# Antibody substitutions against a Microvirga helix-turn-helix regulator

The target is a helix-turn-helix transcriptional regulator from Microvirga: MMLTHQKLWQAIDTVAENCSLTASGLARKCGLDATTFNASKRISPDGRERWPSTETLSKVLEVAGMDLVAFGELVNSLPENPKPQPQKRRREIVQEAAKA

The starting antibody Fv, numbered sequentially along each chain (H: heavy, L: light, target residues unprefixed): VH: EVQLQESGPSLVKPSQTLSLTCSVTGDSVKFYRSSWIRKFPGNKLEYMGYILNPSSIHYHPSLKSRISITRDTSKNQYYLQLNSVTTEDTATYYCARGLLSYWGQGTSVTVSS VL: DIVLTQSPATLSVTPGDSVSLSCRASQSVDEGLHWYQQKSHESPRLLIKYISTLQSGIPSRFSGSGSGTDFTLSINSVETEDFGMYFCQQTYTPSSTFGGGTKLEIK

Computed backbone of the complex, before any changes:
Amino acid sequence: MMLTHQKLWQAIDTVAENCSLTASGLARKCGLDATTFNASKRISPDGRERWPSTETLSKVLEVAGMDLVAFGELVNSLPENPKPQPQKRRREIVQEAAKA
Amino acid sequence: EVQLQESGPSLVKPSQTLSLTCSVTGDSVKFYRSSWIRKFPGNKLEYMGYILNPSSIHYHPSLKSRISITRDTSKNQYYLQLNSVTTEDTATYYCARGLLSYWGQGTSVTVSS
Amino acid sequence: DIVLTQSPATLSVTPGDSVSLSCRASQSVDEGLHWYQQKSHESPRLLIKYISTLQSGIPSRFSGSGSGTDFTLSINSVETEDFGMYFCQQTYTPSSTFGGGTKLEIK
């Protein structure tokens, strides 16, 4: 998957660092509420992923002086942290059973 | 892990151009702020400037007329060029990335006849 | 240019002492104030970013505080490895600047 919630927010965090801004600083520069990019706003209390709007992303890119191609390349360069590995656990269980 | 390494001459004559290379391993220079910093004798640090991408380059105002910072993403390198050096440019030069969280080891440059 | 004035210029202490290093800016730098350590013959190392955020891998005995123009780096119970130079940096402006440094030395 080329674009994920994790990669998108990692890319936004990278943009903030490149601008010498905190998440709050970047939100304010975008003309948004200071808490808009806080980690606590990226996943709702019920576990739903929160994605920035396309309009918000456009403001981030404008602040960064970055076009969409460059942002896409940044996103694609970022690693995806693996979730707990059901396939690995299934493979381990099968391998243990085969040895028995 | 990200590593930066400066390379270039340790001795440059007055009026010549100082050219330094920062070689980066462990991540791409393409997506991060790439900075040059120097430390003068007497422990004074000066932020010389950075390149983020071809349309986002910043130079210290006192150096603007004679400094150039460029990069080659295919070699994962970025460069400092400082024209018309004088003895006052004698310093240790560092490359650094991002919010200066990764630094090279530094390279000592002496400007002398 | 934003001038950062660090004090004292030199601070002589015994291991185990707790110390505070000052950085004063000539104008507000918002949250764009960072602290570095540089030991003899080494490169600077980022300790604290954005006033008070501890950089990964830095011991918790280091902490930062302050706001606006007055900032402090605190070291709780100095260890022998902590001796060296300490610099503050502002990144509020693109023409970033460093303070003149504080030397922390063994008494």
């Amino acid at each position: 998957m080329m674009l994920t919630h994790q990669k998108l927010w990692q890319a936004i965090d990278t943009v903030a660092e490149n601008c010498s801004l905190t998440a709050s600083g970047l939100a304010r520069k975008c003309g948004l509420d200071a808490t808009t990019f806080n980690a606590s706003k990226r996943i709702s209390p019920d576990g739903r992923e929160r994605w920035p709007s396309t309009e918000t992303l456009s403001k981030v890119l404008e602040v960064a002086g970055m076009d969409l191609v460059a942002f896409g390349e940044l996103v694609n360069s970022l690693p995806e942290n693996p979730k707990p590995q059901p396939q690995k656990r299934r493979r381990e269980i099968v391998q243990e059973a085969a040895k028995a | 892990e990200v590593q930066l390494q400066e390379s270039g001459p340790s001795l440059v004559k007055p009026s010549q151009t100082l050219s330094l290379t920062c070689s980066v391993t462990g991540d791409s220079v393409k997506f991060y702020r790439s900075s040059w910093i120097r430390k003068f004798p007497g422990n004074k640090l000066e932020y010389m400037g950075y390149i983020l991408n071809p349309s986002s380059i910043h130079y210290h105002p006192s150096l603007k007329s004679r400094i150039s910072i460029t990069r080659d993403t295919s070699k994962n390198q970025y460069y400092l060029q400082l024209n018309s050096v004088t003895t006052e440019d004698t310093a240790t030069y560092y490359c650094a990335r991002g919010l200066l969280s990764y630094w090279g080891q530094g390279t000592s440059v002496t400007v002398s006849s | 240019d934003i001038v950062l004035t660090q004090s004292p210029a030199t601070l002589s202490v015994t291991p185990g002492d707790s110390v505070s290093l000052s950085c004063r800016a000539s104008q507000s730098v918002d949250e764009g104030l960072h602290w570095y350590q540089q030991k003899s013959h080494e490169s600077p190392r980022l300790l604290i970013k954005y006033i008070s955020t501890l950089q990964s891998g830095i011991p918790s005995r280091f902490s930062g505080s302050g706001s606006g123009t007055d900032f402090t780096l605190s070291i709780n119970s100095v260890e022998t490895e902590d001796f060296g130079m300490y610099f503050c940096q502002q990144t509020y402006t693109p023409s970033s600047t460093f303070g003149g440094g504080t030397k922390l030395e063994i008494k």

All structures and changes in binding described here are a computational model's predictions rather than experimental observations.

## CDR-H1 and the helix bearing Asn18

In round 1, do H:Phe31Ala and H:Tyr32Asp help or harm predicted binding? H:Phe31 rests against Glu73, Leu74 and Ser77 while its backbone hydrogen-bonds to Asn18, and H:Tyr32 lies against Thr14.

They harm it greatly, so the starting design remains the incumbent, the best so far. The model cannot place the variant reliably. Removing two rings probably costs packing, and the aspartate may be repelled by nearby Glu17.

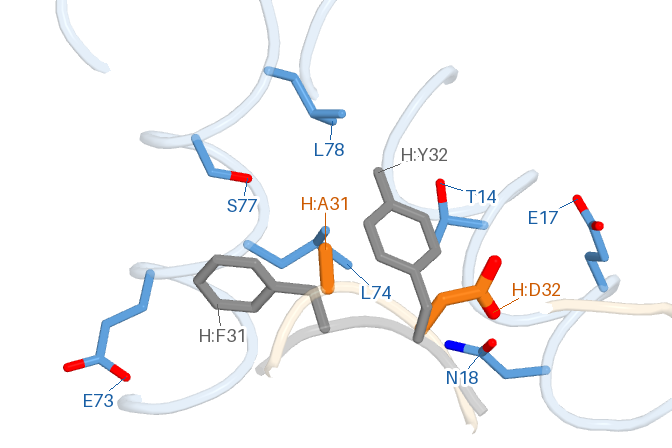
H:Phe31Ala and H:Tyr32Asp are overlaid on the starting pose, with old side chains gray, new ones orange and target residues, including Thr14 and Leu74, blue. Throughout, dashed lines are the polar contacts of just the one model drawn; the description keeps to bonds found in a majority of the models.

Are round 2's H:Tyr32Arg, H:Arg33Lys, L:Ser52Asn and L:Pro94Asp expected to enhance or reduce affinity? H:Tyr32 touches Thr14, H:Arg33 hydrogen-bonds to Asn18 and Ser20, and neither light-chain residue has a steady contact.

They are expected to enhance it, and all four are carried forward. H:Arg32 keeps the Thr14 packing, adds a hydrogen bond there and forms a salt bridge with Glu17. H:Lys33 preserves its predecessor's bonds and presses against Asn18, while both light-chain positions stay uninvolved. Pairing a positive charge with Glu17 plausibly explains the gain, even though H:Leu99 loses its hold on that residue.

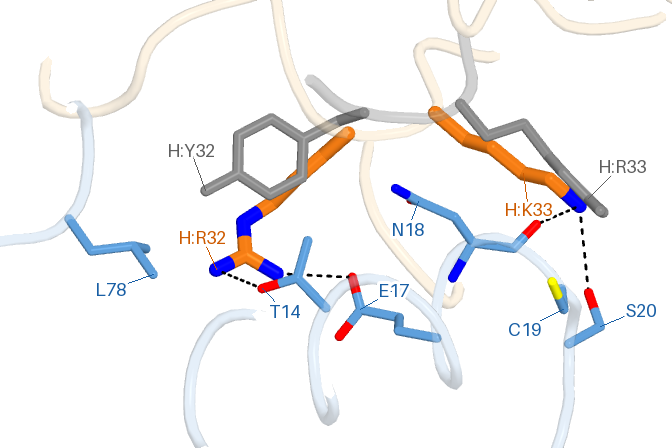
H:Arg33Lys and H:Tyr32Arg appear with Thr14, Glu17, Asn18 and Ser20.

Would round 3's H:Phe31Leu, H:Leu52Ile, H:Gly98Asn and H:Leu99Val strengthen the modelled grip? H:Phe31 covers the Leu74 patch, H:Leu52 leans on Asn18, and H:Gly98 and H:Leu99 only graze Glu17.

No, the modelled grip weakens and the incumbent stays. In a shifted pose, H:Leu31 meets Ser77 and Leu78, H:Ile52 still touches Asn18 and H:Asn98 hydrogen-bonds to Glu17, but H:Arg32 loses its Thr14 packing. A branched leucine may cover Glu73 and Leu74 less well than a flat ring.

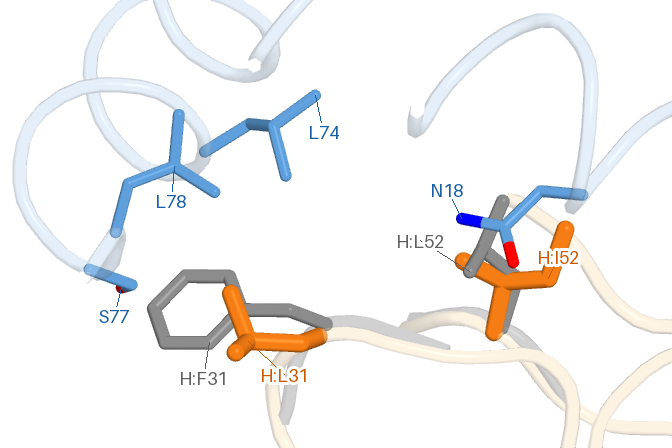
H:Phe31Leu and H:Leu52Ile are overlaid in the new pose beside Asn18, Leu74, Ser77 and Leu78.

## CDR-H2, CDR-L2 and the Asn18 to Thr22 stretch

Do H:Leu52Asn and L:Gln55Glu help or harm predicted binding in round 4? H:Leu52 sits against Asn18, whereas L:Gln55 has no lasting target contact.

They help, and both join the incumbent. H:Asn52 keeps the packing and hydrogen-bonds to the Asn18 backbone, which a leucine side chain cannot do. H:Pro54 settles against Met66, and the H:Leu99 backbone regains its bond to Glu17. Since L:Glu55 makes no steady contact, the asparagine is the likelier contributor.

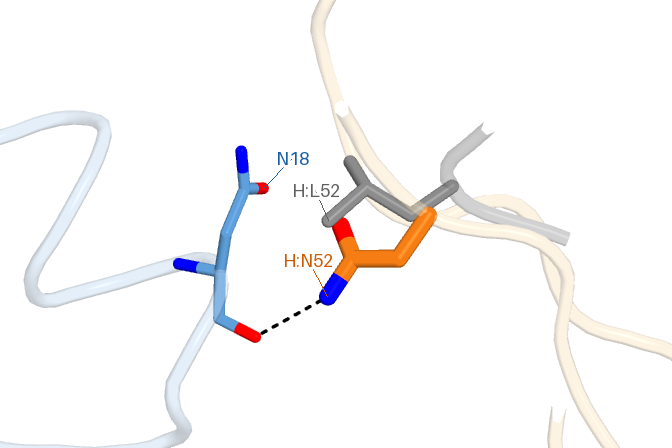
H:Leu52Asn is shown beside Asn18.

Should round 5's H:Arg32Gln, H:Lys33Trp, H:Gly98Arg and L:Tyr50Ser be expected to raise or lower affinity? H:Arg32 holds Thr14 and Glu17, H:Lys33 bonds to Asn18 and Ser20, and H:Gly98 brushes Glu17. L:Tyr50 lies along Ser20, Leu21 and Thr22, hydrogen-bonding to the Leu21 backbone.

They are expected to lower it sharply and are discarded. No dependable pose emerges. Possible causes include the missing charge at H:32, crowding by the two bulky newcomers and the loss of the tyrosine ring.

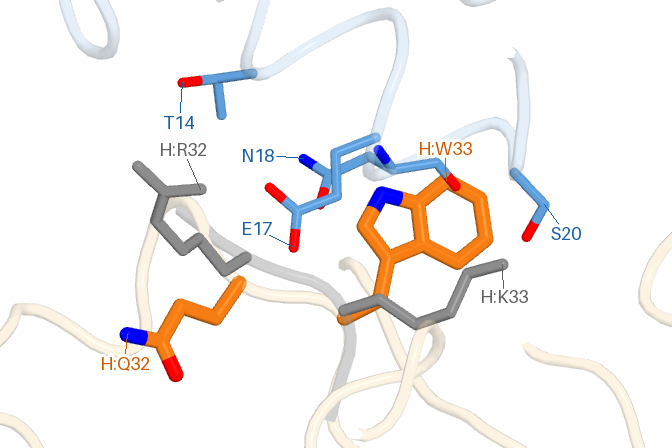
H:Lys33Trp and H:Arg32Gln are placed on the incumbent's pose near Thr14, Glu17, Asn18 and Ser20.

In round 6, would H:Phe31Asp, H:Lys33Gln and L:Tyr50Ser tighten the predicted hold? The old residues meet the Leu74 patch, Asn18 and Ser20, and the Ser20 to Thr22 loop, respectively.

No, the predicted hold is much looser, and the incumbent stands. The binder shifts, leaving H:Asp31 and L:Ser50 scarcely in contact, although H:Gln33 bonds to Asn18 backbone to backbone. The salt bridges from H:Lys30 to Glu73 and from H:Arg32 to Glu17 disappear. Aspartate probably suits a patch containing a leucine and a glutamate poorly.

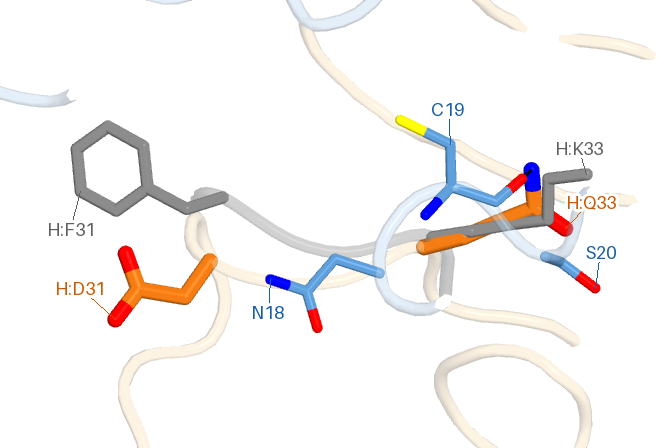
H:Lys33Gln and H:Phe31Asp are overlaid in the new pose with Asn18, Cys19 and Ser20.

Is computed binding helped or harmed by round 7's H:Phe31Tyr, H:Arg32Lys, H:Asn53Arg and L:Tyr50Leu? H:Phe31 covers Glu73, Leu74 and Ser77, H:Arg32 engages Thr14 and Glu17, H:Asn53 skims Asn18 and Met66, and L:Tyr50 lines the Ser20 loop.

It is badly harmed, and nothing is kept. H:Tyr31 retains only Ser77, H:Lys32 makes no bridge to Glu17, and H:Arg53 hardly reaches the target. L:Leu50 keeps the packing but has no hydroxyl to bond with Leu21. H:Lys30 and H:Lys33 also lose bonds, suggesting that even conservative changes can unsettle CDR-H1.

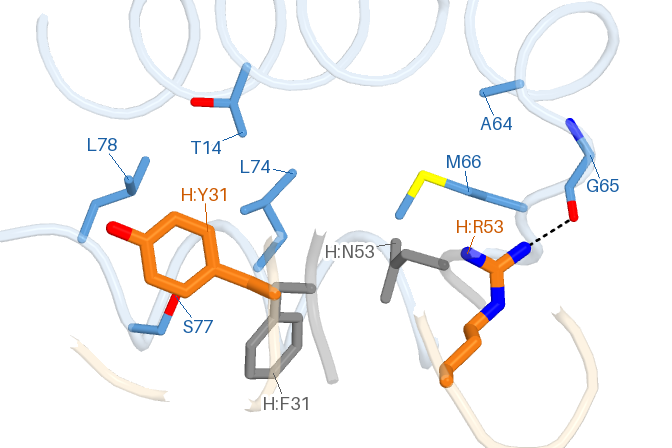
H:Phe31Tyr and H:Asn53Arg appear with Ala64, Gly65, Met66, Leu74 and Ser77.

## The Met66 to Ser77 surface and the interface edges

Are H:Phe31Ser, H:Asn52Val and H:Gly98Ser, in round 8, expected to be affinity-enhancing or affinity-reducing? H:Phe31 occupies the Leu74 patch, H:Asn52 bonds to the Asn18 backbone, and H:Gly98 lightly touches Glu17.

They are expected to be reducing and are dropped. The pose moves: H:Ser31 keeps only its backbone bond, and H:Val52 just grazes Asn18. H:Ser98 bonds to Glu17, and H:Arg71 replaces H:Lys30 as the partner of Glu73, but these gains apparently do not offset the losses.

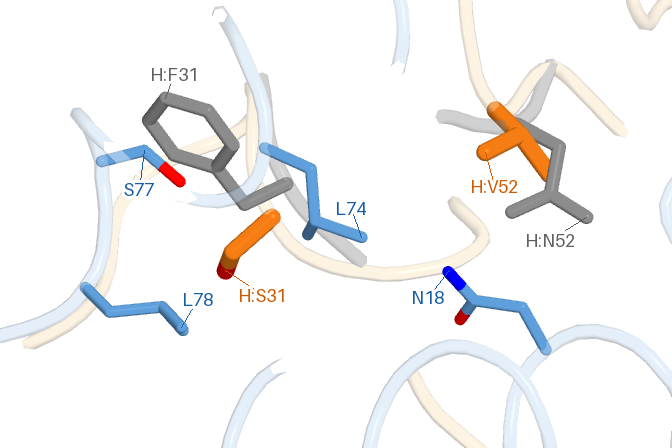
H:Phe31Ser and H:Asn52Val are overlaid in the new pose near Asn18, Leu74 and Ser77.

Would round 9's H:Phe31Leu, H:Arg32Asn, H:Asn52Gly and L:Glu31Gln strengthen the computed grip? The heavy-chain residues hold the Leu74 patch, Thr14 and Glu17, and Asn18, respectively. L:Glu31 hydrogen-bonds to Thr22 and pairs with Arg28.

No, the computed grip is far weaker, leaving the incumbent in place. The model finds no convincing arrangement, so the new contacts are unknown. Neutral amides cannot form the salt bridges to Glu17 and Arg28, which may be part of the cost.

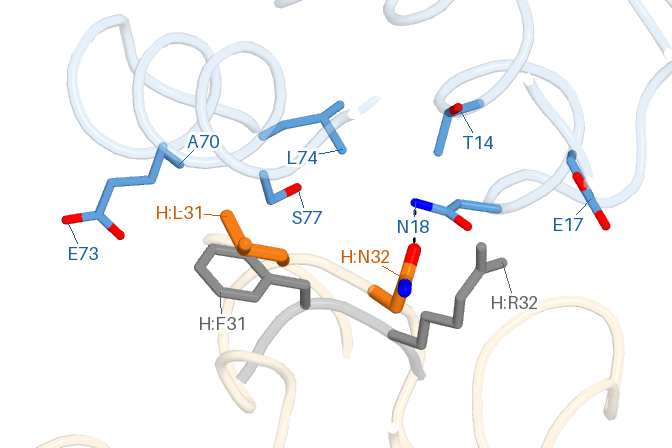
H:Phe31Leu and H:Arg32Asn are drawn with Thr14, Glu17, Glu73 and Leu74.

In round 10, do H:Phe31Ser, H:Pro54Tyr, L:Glu31Trp and L:Tyr50Leu help or harm modelled binding? H:Phe31 rests on the Leu74 patch, H:Pro54 on Met66 and Ala70, and L:Tyr50 on the Ser20 loop, while L:Glu31 engages Thr22 and Arg28.

They harm it severely, and none is retained. With four contact residues altered and no trustworthy pose, the damage cannot be traced to any one substitution.

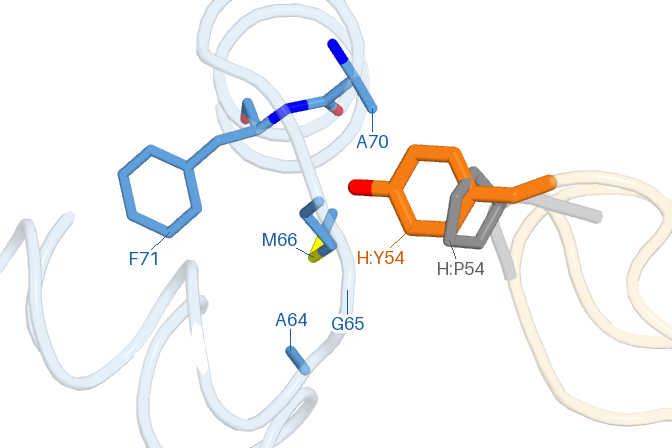
H:Pro54Tyr is placed on the incumbent's pose beside Met66, Ala70 and Phe71.

Is affinity expected to rise or fall with round 11's H:Ser28Leu, H:Ser34Trp and H:Ser101Ala? None of these serines touches the target consistently.

It is expected to rise, and all three enter the incumbent. H:Leu28 brushes Ser77, while the other two still lack steady contacts. H:Arg97 gains a salt bridge with Glu17, although H:Leu99 loses its bond there, and H:Lys33 and H:Asn52 each give up part of their contact with Asn18. The new residues' own contacts do not explain the gain; they may act indirectly by changing how the loops sit.

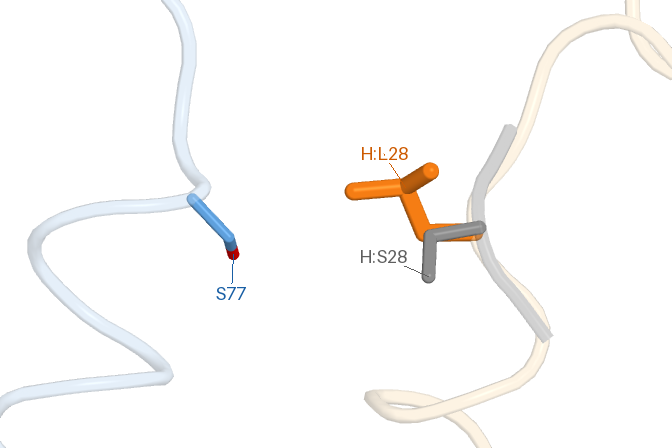
H:Ser28Leu is shown next to Ser77.

## The loops facing Glu17, Asn18 and Arg28

Would H:Phe31Asn, H:Arg97Leu, L:Tyr50Asn and L:Thr91Ile firm up the predicted grip in round 12? H:Phe31 covers the Leu74 patch, H:Arg97 pairs with Glu17, L:Tyr50 lines the Ser20 loop, and L:Thr91 only skims Ser20.

No, the predicted grip weakens greatly, and the incumbent is unchanged. The variant's placement is uncertain. Losing two aromatic surfaces and a charged partner for Glu17 is a plausible cause.

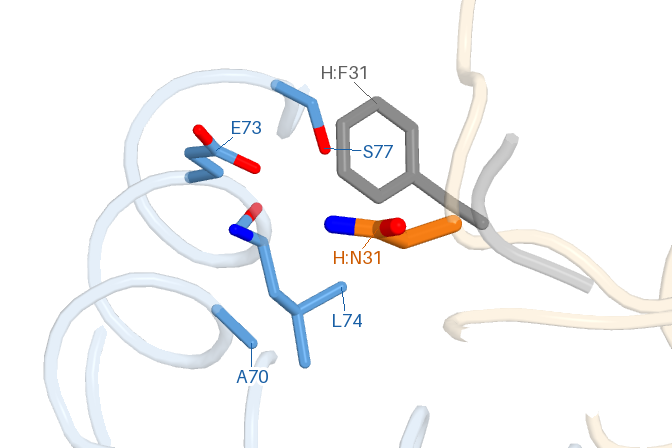
H:Phe31Asn appears with Ala70, Glu73, Leu74 and Ser77.

Do round 13's H:Arg32Tyr, H:Lys33Arg, L:Glu31Asp and L:Thr93Asp help or harm predicted binding? H:Arg32 meets Thr14 and Glu17, H:Lys33 meets Asn18 and Ser20, and L:Glu31 meets Thr22 and Arg28. L:Thr93 has no regular partner.

They do it great harm and are set aside. In a shifted pose, H:Tyr32 makes only glancing contacts, H:Arg33 lacks the Ser20 bond, and H:Asn52 loses its bond to Asn18. L:Asp31 keeps Thr22 but not Arg28, perhaps because it is one carbon shorter. New light-chain contacts with Ser20 and Lys29 evidently fail to compensate.

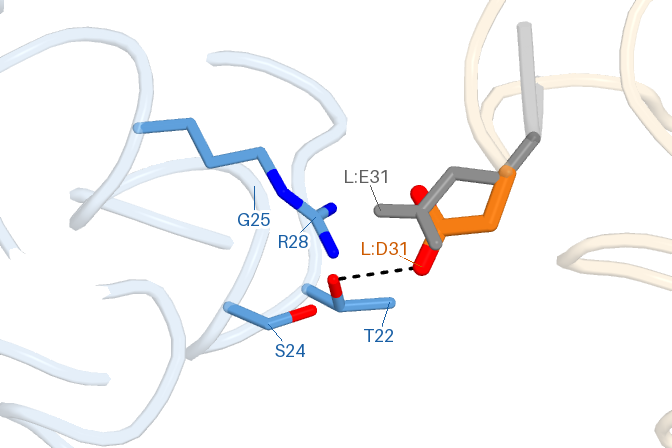
L:Glu31Asp is drawn with Thr22, Ser24, Gly25 and Arg28.

Are round 14's H:Arg32Tyr, H:Lys33Arg, H:Asn52Leu and L:Asn52Ser, all returns to starting residues, expected to enhance or reduce affinity? H:Arg32 holds Thr14 and Glu17, H:Lys33 holds Asn18 and Ser20, H:Asn52 bonds to the Asn18 backbone, and L:Asn52 has no stable contact.

They are expected to reduce it greatly, so the incumbent stays. H:Arg33 is well connected to Asn18 and Ser20, but H:Tyr32 and H:Leu52 merely rest on Thr14 and Asn18, and H:Pro54 leaves Met66. Packing alone seems a poor replacement for a salt bridge and a hydrogen bond.

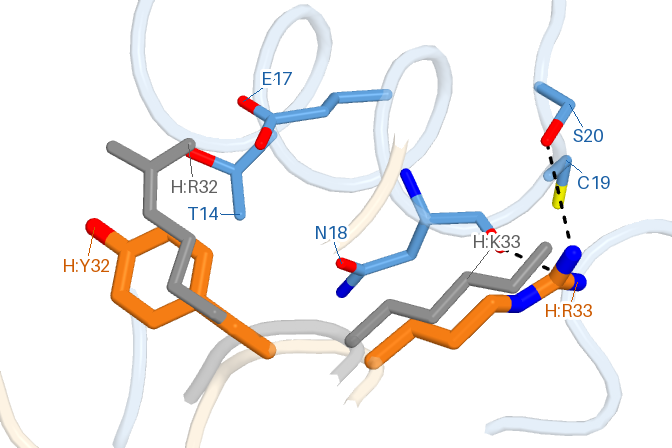
H:Lys33Arg and H:Arg32Tyr appear beside Thr14, Glu17, Asn18 and Ser20.

In round 15, would H:Lys33Arg and H:Asn52Leu by themselves strengthen the modelled grip? Both old residues hydrogen-bond to Asn18, and H:Lys33 also reaches Ser20.

No, the modelled grip weakens, and neither is kept. H:Arg33 adds a bond to the Asn18 backbone, but H:Leu52 loses one, and H:Pro54 again leaves Met66. Together with round 4, this suggests that H:Asn52 helps seat CDR-H2. The drop is smaller than in round 14, which points to the value of H:Arg32, since the other difference, at L:52, involves no steady contact.

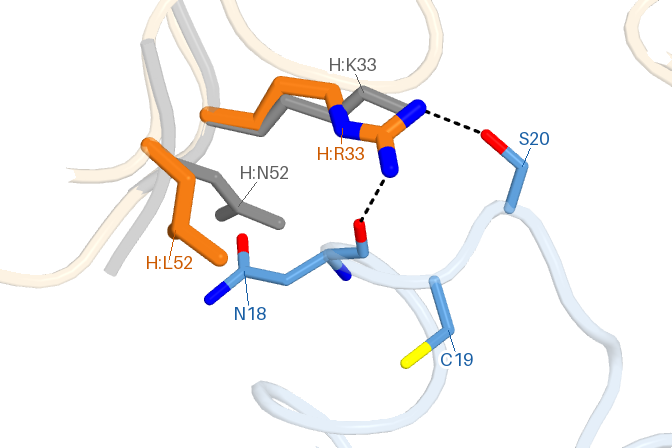
H:Lys33Arg and H:Asn52Leu are shown with Asn18, Cys19 and Ser20.

Is computed binding helped or harmed by round 16's H:Pro54Ser and H:Leu99Gly? H:Pro54 nestles against Met66 and Ala70, while H:Leu99 hardly touches Glu17.

It is harmed, and the incumbent remains. H:Ser54 has no persistent contact, H:Gly99 still grazes Glu17, and H:Asn52 loses its bond to Asn18. Proline may supply both a nonpolar surface and loop rigidity, though glycine's flexibility in CDR-H3 could also contribute to the loss.

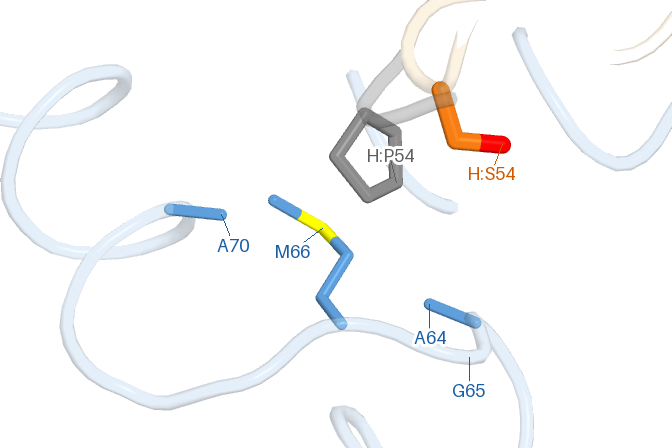
H:Pro54Ser is drawn beside Ala64, Gly65, Met66 and Ala70.

Should round 17's H:Leu28Tyr, H:Lys33Tyr, H:Leu99Ile and L:Glu31Gly be expected to raise or lower affinity? H:Leu28 and H:Leu99 brush Ser77 and Glu17 respectively, H:Lys33 bonds to Asn18 and Ser20, and L:Glu31 engages Thr22 and Arg28.

They are expected to lower it steeply and are not adopted. No reliable pose is found. Glycine removes the side chain that pairs with Arg28, and a ring at H:33 may fit poorly, as is also possible in round 5.

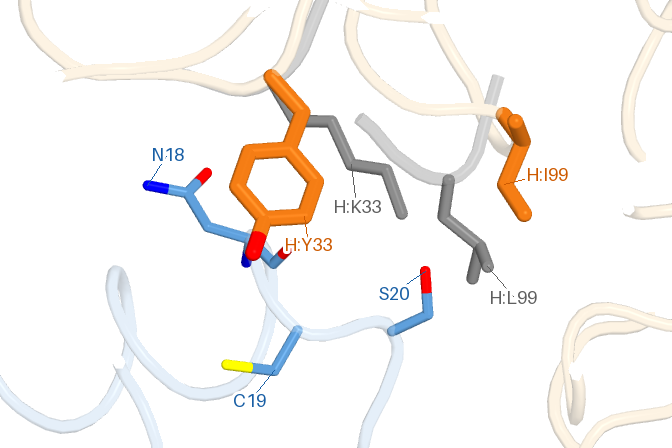
H:Lys33Tyr and H:Leu99Ile are placed on the incumbent's pose near Asn18, Cys19 and Ser20.

## The whole interface

The best design is the round 11 incumbent, which combines the substitutions of rounds 2, 4 and 11 and is predicted to bind far better than the start, with a confidently modelled interface: VH: EVQLQESGPSLVKPSQTLSLTCSVTGDLVKFRKWSWIRKFPGNKLEYMGYINNPSSIHYHPSLKSRISITRDTSKNQYYLQLNSVTTEDTATYYCARGLLAYWGQGTSVTVSS VL: DIVLTQSPATLSVTPGDSVSLSCRASQSVDEGLHWYQQKSHESPRLLIKYINTLESGIPSRFSGSGSGTDFTLSINSVETEDFGMYFCQQTYTDSSTFGGGTKLEIK

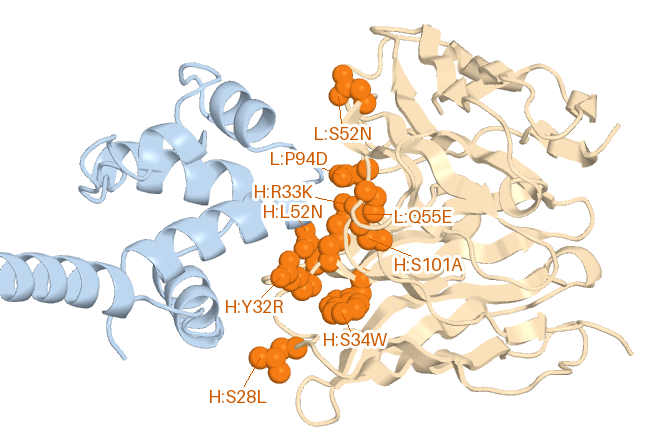
The final complex shows the target in pale blue and the binder in pale orange, with side chains that differ from the start as orange spheres.

The predictions favor a binder that surrounds Glu17 and Asn18 with polar partners. Long, positive side chains at H:Arg32 and H:Arg97 pair with Glu17, H:Lys33 spans Asn18 and Ser20, and the small amide of H:Asn52 bonds to the Asn18 backbone. Complementary charges flank this center: H:Lys30 faces Glu73, while L:Asp30 and L:Glu31 face Arg28.

For packing, they favor a plain aromatic ring at H:Phe31 over Glu73, Leu74 and Ser77, a compact H:Pro54 against Met66 and Ala70, and a hydroxyl-bearing ring at L:Tyr50 along Ser20 to Thr22. Because every round changes several residues, these individual preferences are inferences.

The predictions argue against replacing H:Phe31 or L:Tyr50 even with similar residues, shortening or neutralizing H:Arg32 or L:Glu31, putting a ring at H:33, or making H:52 nonpolar. They favor keeping the existing packing while adding polar bonds around it.